FliS, the flagellar secretion chaperone from Bacillaceae, is the target here; in the cell it binds flagellin before export. The binder is a small protein of 82 residues with four helices. Every structure and outcome below is computed, not measured: the effect of each sequence change is inferred from how a structure prediction model scores the interface.

The site poses a mixed chemical problem. Much of it is greasy, built from leucine, isoleucine and alanine on the target's helices, with aromatic residues among them. Threaded through this surface are charged and polar groups: glutamate, aspartate, arginine, lysine, asparagine. A binder has to cover the grease without stranding the polar groups, and its side chains must fit beside one another as well as against the target.

Target sequence: MDFLTEEWIYQKNSQQLTALLYEGLMECLEEAIAAMKQKDHWKANKQLQKGNDILRRLGAGLRYDAGIIAHQLDALYNYMAERLIEANMKKDVTVAQEVLQLTTTIATAWNEALQNRALSAQASPKQKAAAYEQFITYGE

Starting binder sequence: MKITFEEFEKEQEKIVEEFKKNGDTDREENRKRLLKLIKLLVKAIINTDDEEDLEKLYDILEAFFGPKGLTPEDVVKILIKN

Structure prediction before any mutation:
């Protein structure tokens, strides 16, 4: 891991940091699945544990005073973490793929909302097009 | 399929009522309802032009999905230095 990668992360706002956690979760699940298919159980274990660490951080930050929806999201993260423990114990690719699908659904939604927010900051179509191009190019 | 802010609010109220009614007795169905709500929220955000309504939709997104207190140090520890 290099210094430039850390510096880049320190420039991100809260919403972008959340997006990085979702991206990291998808990446470690994909690597765990590939490792399990190759019977590299050491790598699969490391990647599934990393996935659980990400889920734990996502759940720890939820605002429970935001009501029943936050409670349901917490239940979803806990379910995903339980399924990753099961996938690791049984080396079950199908269980890991289920968690990847759930993660992809959430990550796609979050990223689409962030992308739209950058576009909606502009009043005109020209301004919206410029913001979209900048967002794609620089991720900010 | 296009969804308006008003249609989203109606669906959100319906889904919230189902969460209250079912509690923890039907966790799988509640997970499906939550995923449906997430997808509807994004569709509403994409299709809403009114600035005031759009701000309300983003407030909902942040209140429910933004991890409180997430720092760059947390992300570096988890994703890079772990």

In the starting model, binder helices 1 and 2 lie against target residues such as Ile68, Ile69, Gln72 and Leu76. Helix 3 faces Trp110, Ala113 and Arg117, and helix 4 faces Ile9, Leu17 and Leu21. Each step makes one mutation in the current lead, which at first is this starting design.

### Step 1: Pro72 to Gly

Pro72, at the start of binder helix 4, becomes glycine. Predicted binding is unchanged, so the current lead stays as it is. Proline rests against the target's Ile9, Tyr10 and Leu17, while glycine, with no side chain, hardly reaches them. The likely inference is that this patch of contact contributes little to the predicted affinity.

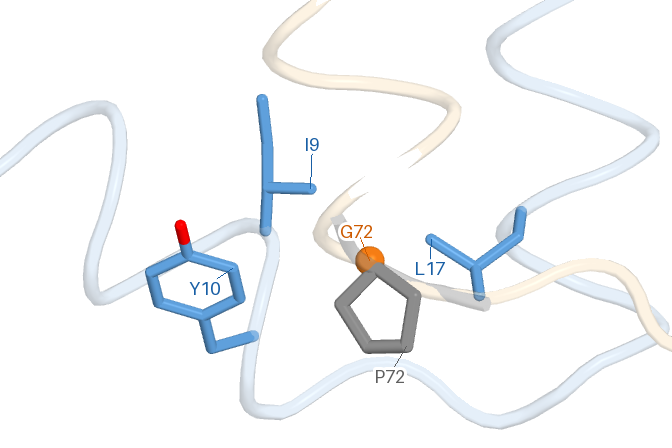
Pro72 to Gly on the binder (old side chain gray, new residue orange), beside target residues Ile9, Tyr10 and Leu17 in blue. The close-ups each come from a single predicted structure, whose polar contacts are dashed; the text follows the consensus of the predictions, so the two can differ.

### Step 2: Tyr58 to Gln

Tyr58, in binder helix 3, becomes glutamine. The mutation is predicted to destabilize the complex severely, and it is dropped. Tyrosine packs against the target's Ala113 and Arg117, and its side chain hydrogen-bonds to Asn116 and to the backbone of both packing partners. Glutamine keeps only the packing on Arg117. It is polar but has no aromatic ring, and losing that broad surface probably matters here.

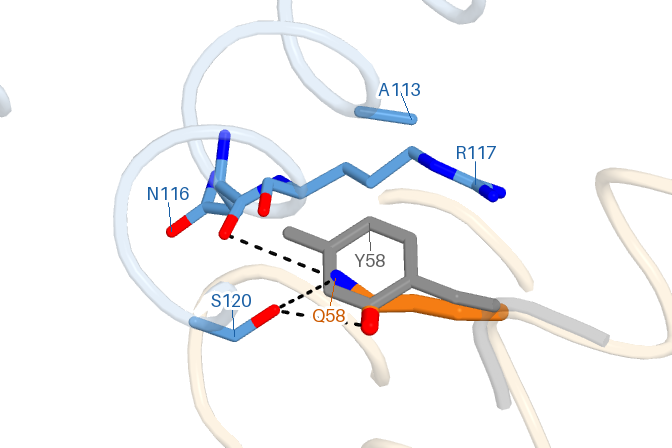
Tyr58 to Gln on the binder, near target residues Ala113, Asn116, Arg117 and Ser120.

### Step 3: Pro72 to Glu

Pro72 at the start of helix 4 now becomes glutamate. This is predicted to be harmless, though no better, and the current lead is kept. Glutamate still lies against the target's Ile9, Tyr10 and Leu17, and the binder's Ile80 picks up a contact with Leu4. Like glycine before it, the charged side chain makes no predicted difference, which suggests a tolerant position.

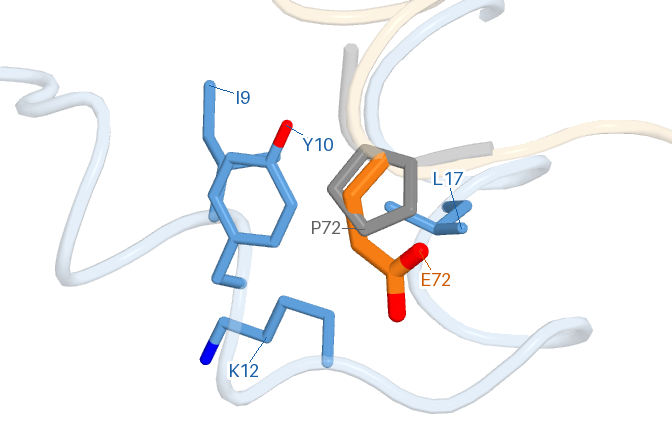
Pro72 to Glu on the binder, near target residues Ile9, Tyr10, Lys12 and Leu17.

### Step 4: Ile80 to Trp

Ile80, near the end of helix 4, becomes tryptophan. Predicted affinity stays about the same, and the mutation is not carried forward. Both side chains pack on the target's Thr5 and Ile9. Around the larger tryptophan, the binder's Val76 loses Glu6 and Tyr10, and Lys81 loses its salt bridge with Glu6, while Glu73 gains packing and a hydrogen bond with Tyr10. These gains and losses may roughly cancel.

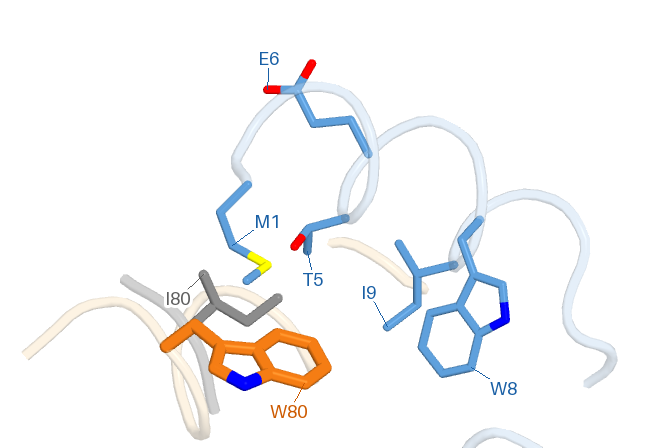
Ile80 to Trp on the binder, near target residues Met1, Thr5, Glu6, Trp8 and Ile9.

### Step 5: Ile46 to Val

Ile46, in binder helix 2, becomes valine. The model predicts no real change, and the current lead stands. Isoleucine only grazes the target's Glu112 and Asn116, and the slightly smaller valine grazes Asn116 alone. With so little contact to begin with, a small trim would be expected to matter little.

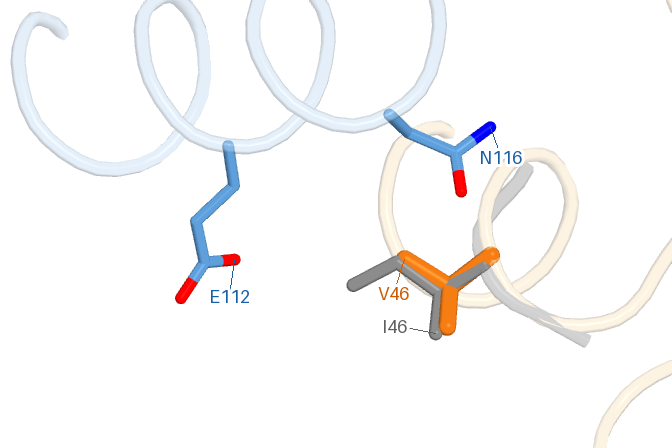
Ile46 to Val on the binder, near target residues Glu112 and Asn116.

### Step 6: Val16 to Glu

Val16, in binder helix 1, becomes glutamate. Predicted binding is again unchanged, and valine stays in the current lead. Both side chains pack on the target's Ile68 and Ile69. A negative charge beside two isoleucines might be expected to cost something, yet no cost is predicted, and the contacts don't say why.

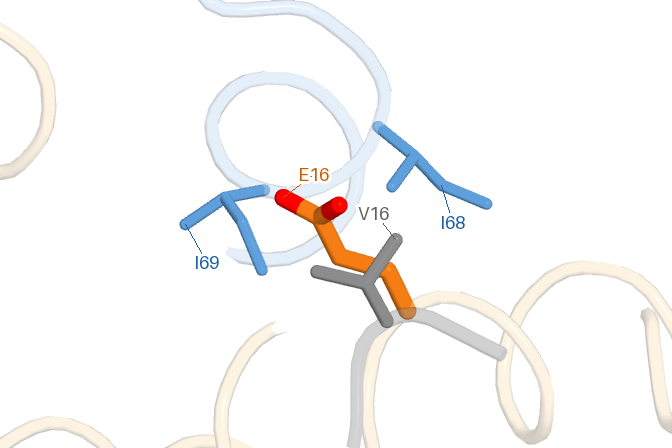
Val16 to Glu on the binder, near target residues Ile68 and Ile69.

### Step 7: Val75 to Phe

Val75, in helix 4, becomes phenylalanine. The complex is predicted to bind more weakly, so valine is retained. Both side chains touch the same four target residues: Ile9, Leu17, Leu20 and Leu21. The differences lie next door, where the binder's Val76 loses Tyr10, Leu79 swaps Leu20 for Gly24, and Ile80 loses Thr5. Phenylalanine is probably too bulky for this spot and disturbs its neighbors.

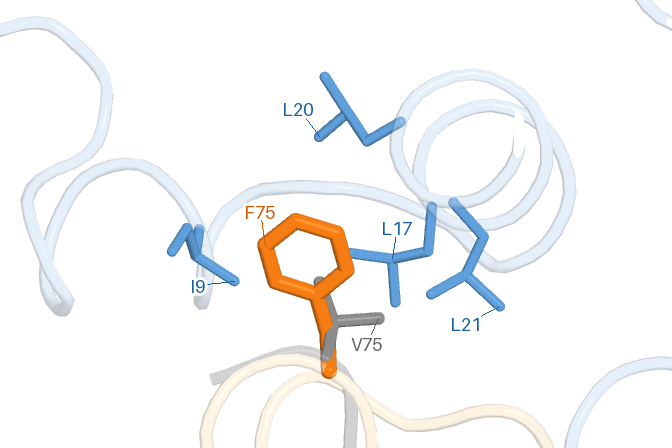
Val75 to Phe on the binder, near target residues Ile9, Leu17, Leu20 and Leu21.

### Step 8: Tyr58 to Asn

Tyr58 in helix 3 becomes asparagine. This is predicted to be harmful, though less so than glutamine, and the current lead keeps its tyrosine. Asparagine packs only on the target's Arg117, so the contact with Ala113 and all the tyrosine's hydrogen bonds go. Other binder residues gain contacts: Ile46 with Asn116, Phe65 with Tyr22, and Asp74 with Arg57. These don't make up the predicted loss, perhaps because asparagine is small and lacks a ring.

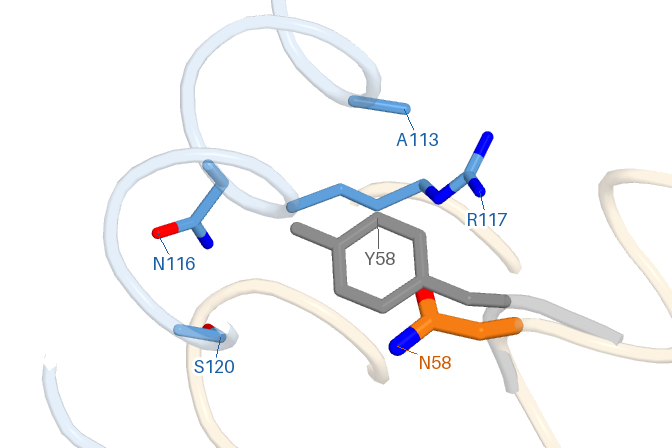
Tyr58 to Asn on the binder, near target residues Ala113, Asn116, Arg117 and Ser120.

### Step 9: Tyr58 to Lys

The same tyrosine becomes lysine. Predicted affinity is much lower, and the mutation is discarded. Lysine still packs on the target's Arg117, but it brings one positive charge close to another, and the other tyrosine contacts are gone. Repulsion may add to the harm; since uncharged glutamine also fares very badly, the missing aromatic ring is probably part of the story.

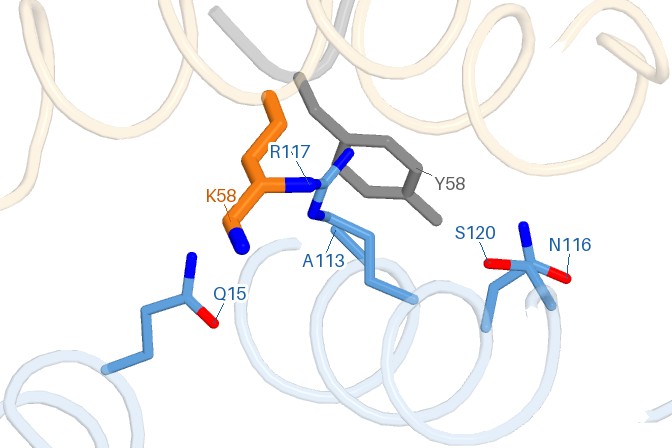
Tyr58 to Lys on the binder, near target residues Gln15, Ala113, Asn116, Arg117 and Ser120.

### Step 10: Phe65 to Leu

Phe65, near the end of helix 3, becomes leucine. The mutation is predicted to stabilize the complex, and it is carried forward into a new current lead. Phenylalanine packs on the target's Leu73 and Trp110. Leucine keeps Trp110, exchanges Leu73 for Ile106, and the binder's backbone at this position now hydrogen-bonds to Tyr22. Elsewhere, the binder's Leu79 loses Leu21. A smaller greasy side chain seems to suit this position better.

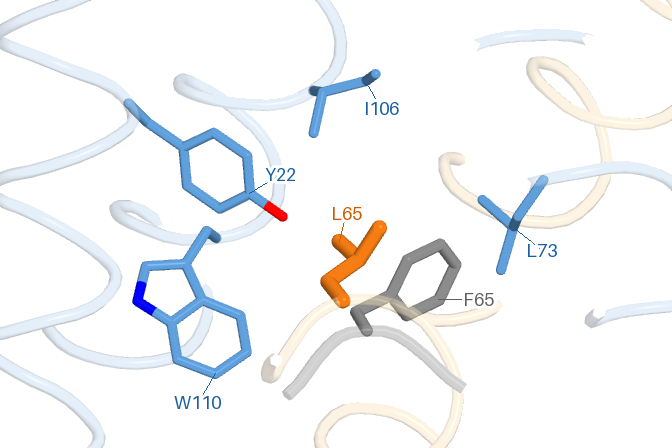
Phe65 to Leu on the binder, near target residues Tyr22, Leu73, Ile106 and Trp110.

### Step 11: Tyr58 to Phe

With Leu65 in place, Tyr58 becomes phenylalanine. Predicted binding is unchanged, and tyrosine remains. Phenylalanine lacks the hydroxyl, so the side chain's hydrogen bonds to the target disappear, but its packing on Ala113 and Arg117 survives. The binder's Glu62 also gains a contact with Trp110. Set beside glutamine, asparagine and lysine, this suggests that the aromatic ring counts for more than the hydroxyl.

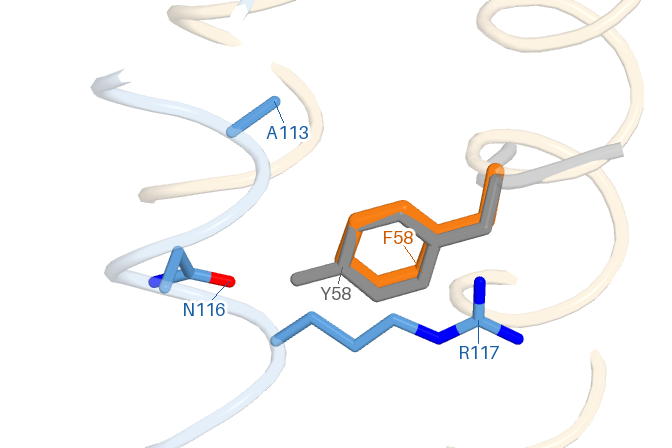
Tyr58 to Phe on the binder, near target residues Ala113, Asn116 and Arg117.

### Step 12: Ala63 to Leu

Ala63, in helix 3, becomes leucine. The new complex is predicted to bind more tightly, and the mutation joins Leu65 in the current lead. Alanine scarcely meets the target's Arg63, whereas leucine packs on Arg63, Asp65 and Ala66. Nearby, the binder's Phe64 gains Ala66 and Ile78 gains Asp53, while Tyr58 gives up its hydrogen bond to the backbone of Ala113. The longer side chain probably helps by covering surface that alanine is too short to reach.

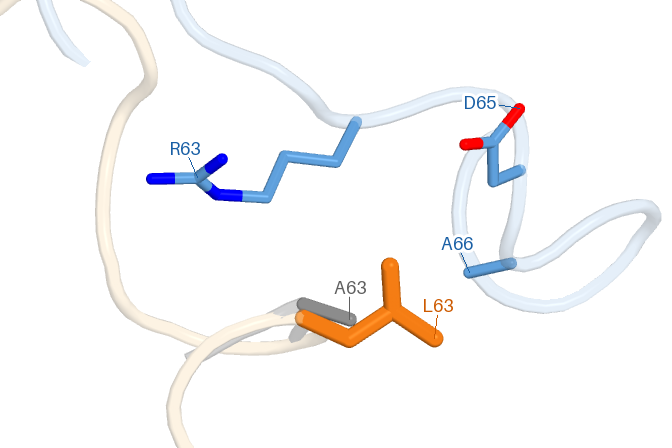
Ala63 to Leu on the binder, near target residues Arg63, Asp65 and Ala66.

### Step 13: Leu61 to Phe

Leu61, in the same helix, becomes phenylalanine. It is predicted to destabilize the complex, and leucine stays. The new side chain keeps the target's Trp110 and Ala113 and adds Ala109, and the binder's backbone at Ile45 gains a hydrogen bond to Asn116. Against that, Leu35 loses Thr105. The contact list alone looks favorable, so it doesn't explain the result; the ring's extra bulk is a possible cause.

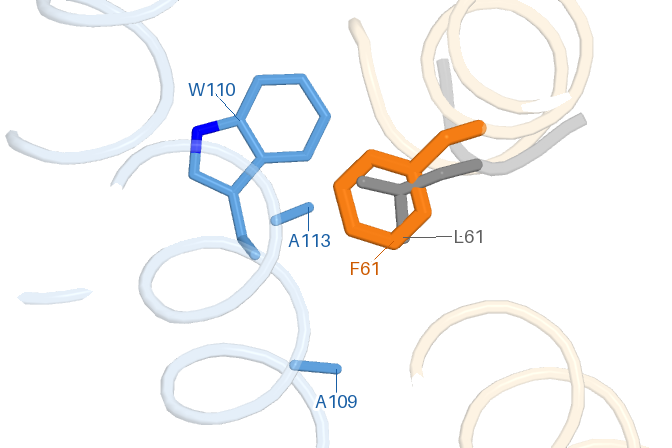
Leu61 to Phe on the binder, near target residues Ala109, Trp110 and Ala113.

### Step 14: Glu55 to Leu

Glu55, in helix 3, becomes leucine. The model sees no meaningful difference, and the current lead is unaltered. Glutamate forms a salt bridge with the target's Arg117; leucine has no lasting contact with the target at all. This salt bridge therefore seems to add little to predicted affinity.

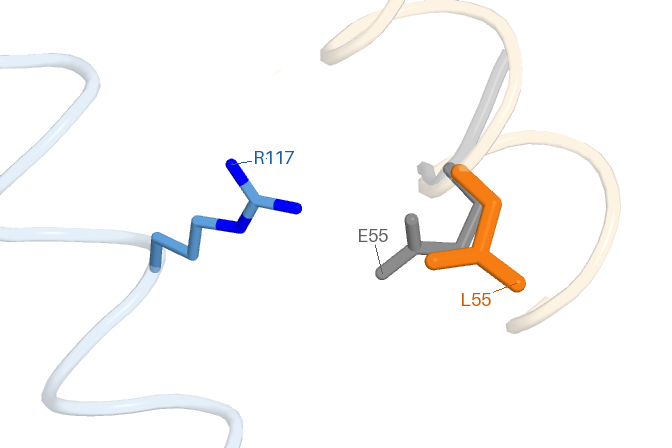
Glu55 to Leu on the binder, near target residue Arg117.

### Step 15: Tyr58 to Phe

This mutation returns, now with Leu63 also present. It is again predicted to be harmless, and tyrosine is kept. In this lead, tyrosine's side chain hydrogen-bonds to the target's Asn116 and to the backbone of Arg117, and packs on Arg117. Phenylalanine loses both bonds but packs on Ala113 as well as Arg117. The binder's Glu55 also loses its salt bridge with Arg117, still without a predicted penalty. Keeping an aromatic ring again appears to be enough.

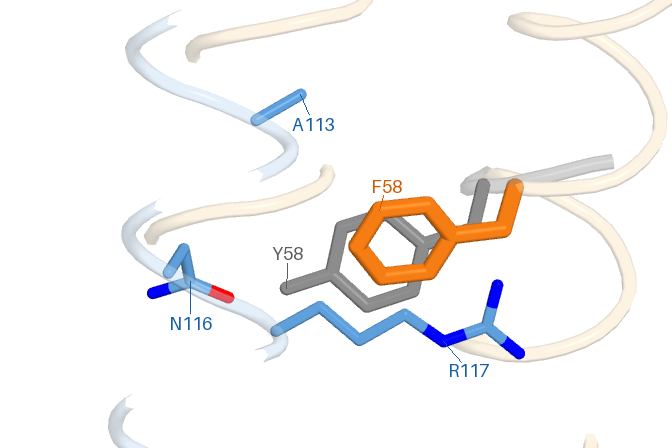
Tyr58 to Phe on the binder in the updated lead, near target residues Ala113, Asn116 and Arg117.

### Step 16: Leu34 to Phe

Leu34, in helix 2, becomes phenylalanine. Predicted binding is reduced, and the mutation is left behind. Both side chains pack on the target's Gln72, Leu73 and Leu76. Around the ring, however, three binder residues lose partners: Asn30 loses Gln72, Leu35 loses Thr105, and Leu37 loses Ile69. Tyr58 regains its bond to the backbone of Ala113 and Leu79 regains Leu21, but the balance is still unfavorable. The larger side chain probably crowds this part of the interface.

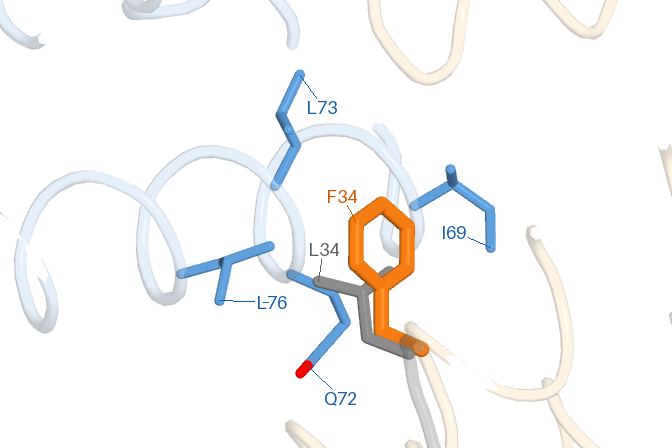
Leu34 to Phe on the binder, near target residues Ile69, Gln72, Leu73 and Leu76.

### Step 17: Val76 to Lys

Val76, in helix 4, becomes lysine. Predicted affinity holds steady, so valine remains in the current lead. Valine packs on the target's Glu6, Ile9 and Tyr10. Lysine gives up Ile9 but forms a salt bridge with Glu6 and a hydrogen bond to Tyr10. The binder's Glu73 also gains contact with Tyr10, while Ile80 loses Ile9. Well-matched charge may be making up for lost greasy contact.

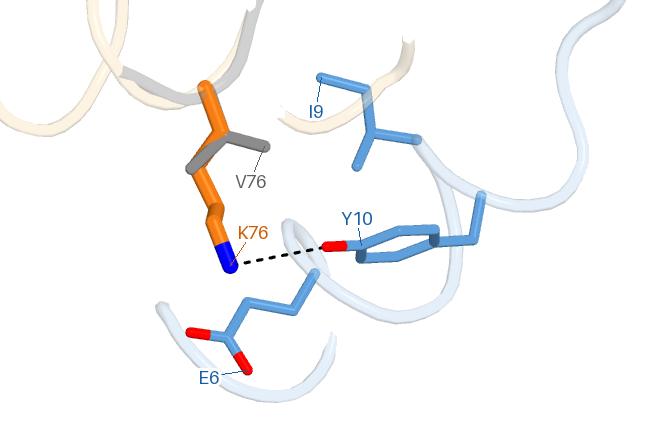
Val76 to Lys on the binder, near target residues Glu6, Ile9 and Tyr10.

### Step 18: Phe64 to Trp

Phe64, in helix 3, becomes tryptophan. The complex is predicted to be about as stable as before, and phenylalanine stays. Phenylalanine packs on the target's Ala66 and Ile69; tryptophan keeps only Ile69. The binder's Val16 and Leu37 also lose Ile69, and Leu63 loses Asp65. Why these losses carry no predicted cost is not clear from the contacts.

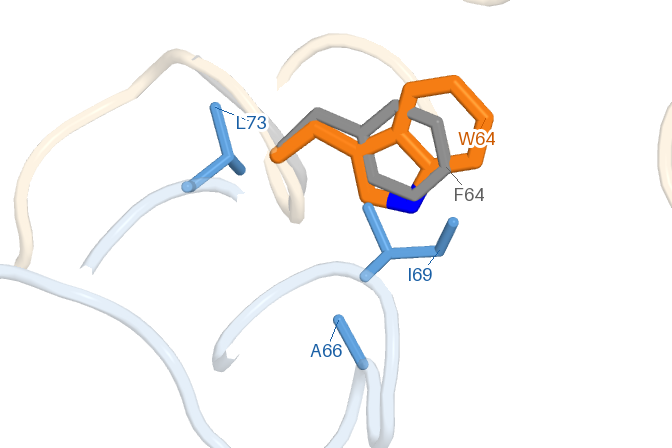
Phe64 to Trp on the binder, near target residues Ala66, Ile69 and Leu73.

### The final design

The best design overall is the lead from step 12, which carries two mutations, Phe65 to Leu and Ala63 to Leu. Its predicted affinity is far higher than that of the starting design. Whether it binds in reality is unknown.

Final binder sequence: MKITFEEFEKEQEKIVEEFKKNGDTDREENRKRLLKLIKLLVKAIINTDDEEDLEKLYDILELFLGPKGLTPEDVVKILIKN

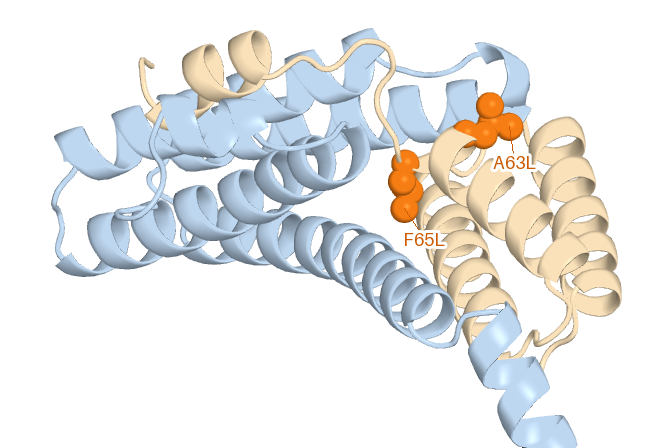
The whole final complex, with the target in pale blue, the binder in pale orange, and the side chains that differ from the start as orange spheres.

### What this target wants from a binder

The predictions favor a well-fitted greasy core in which size matters as much as greasiness. On binder helix 3, position 65 favors leucine over phenylalanine beside the target's Trp110 and Ile106, and position 63 favors leucine over alanine, where it covers Arg63, Asp65 and Ala66. Each of these gains is predicted for a single mutation, so neither depends on sharing credit with the other.

Position 58 calls for an aromatic side chain against Arg117 and its surroundings. Tyrosine and phenylalanine are predicted to do equally well, while glutamine, asparagine and lysine all do worse. A second positive charge beside Arg117 is best avoided.

Medium-sized greasy side chains are favored at positions 34, 61 and 75, where phenylalanine is predicted to weaken binding even though it keeps the original side chain's contacts. More contact is not always better. Bulk is not ruled out everywhere, though, since tryptophan is tolerated at positions 64 and 80.

Other positions leave room for choice. Position 72 accepts proline, glycine or glutamate, position 16 accepts glutamate, and position 46 accepts valine. Position 76 accepts lysine, which can pair with the target's Glu6. The salt bridge from Glu55 to Arg117 appears dispensable. These positions could be used to tune other properties, while the predictions favor protecting the ring at 58 and the leucines at 34, 61, 63 and 65.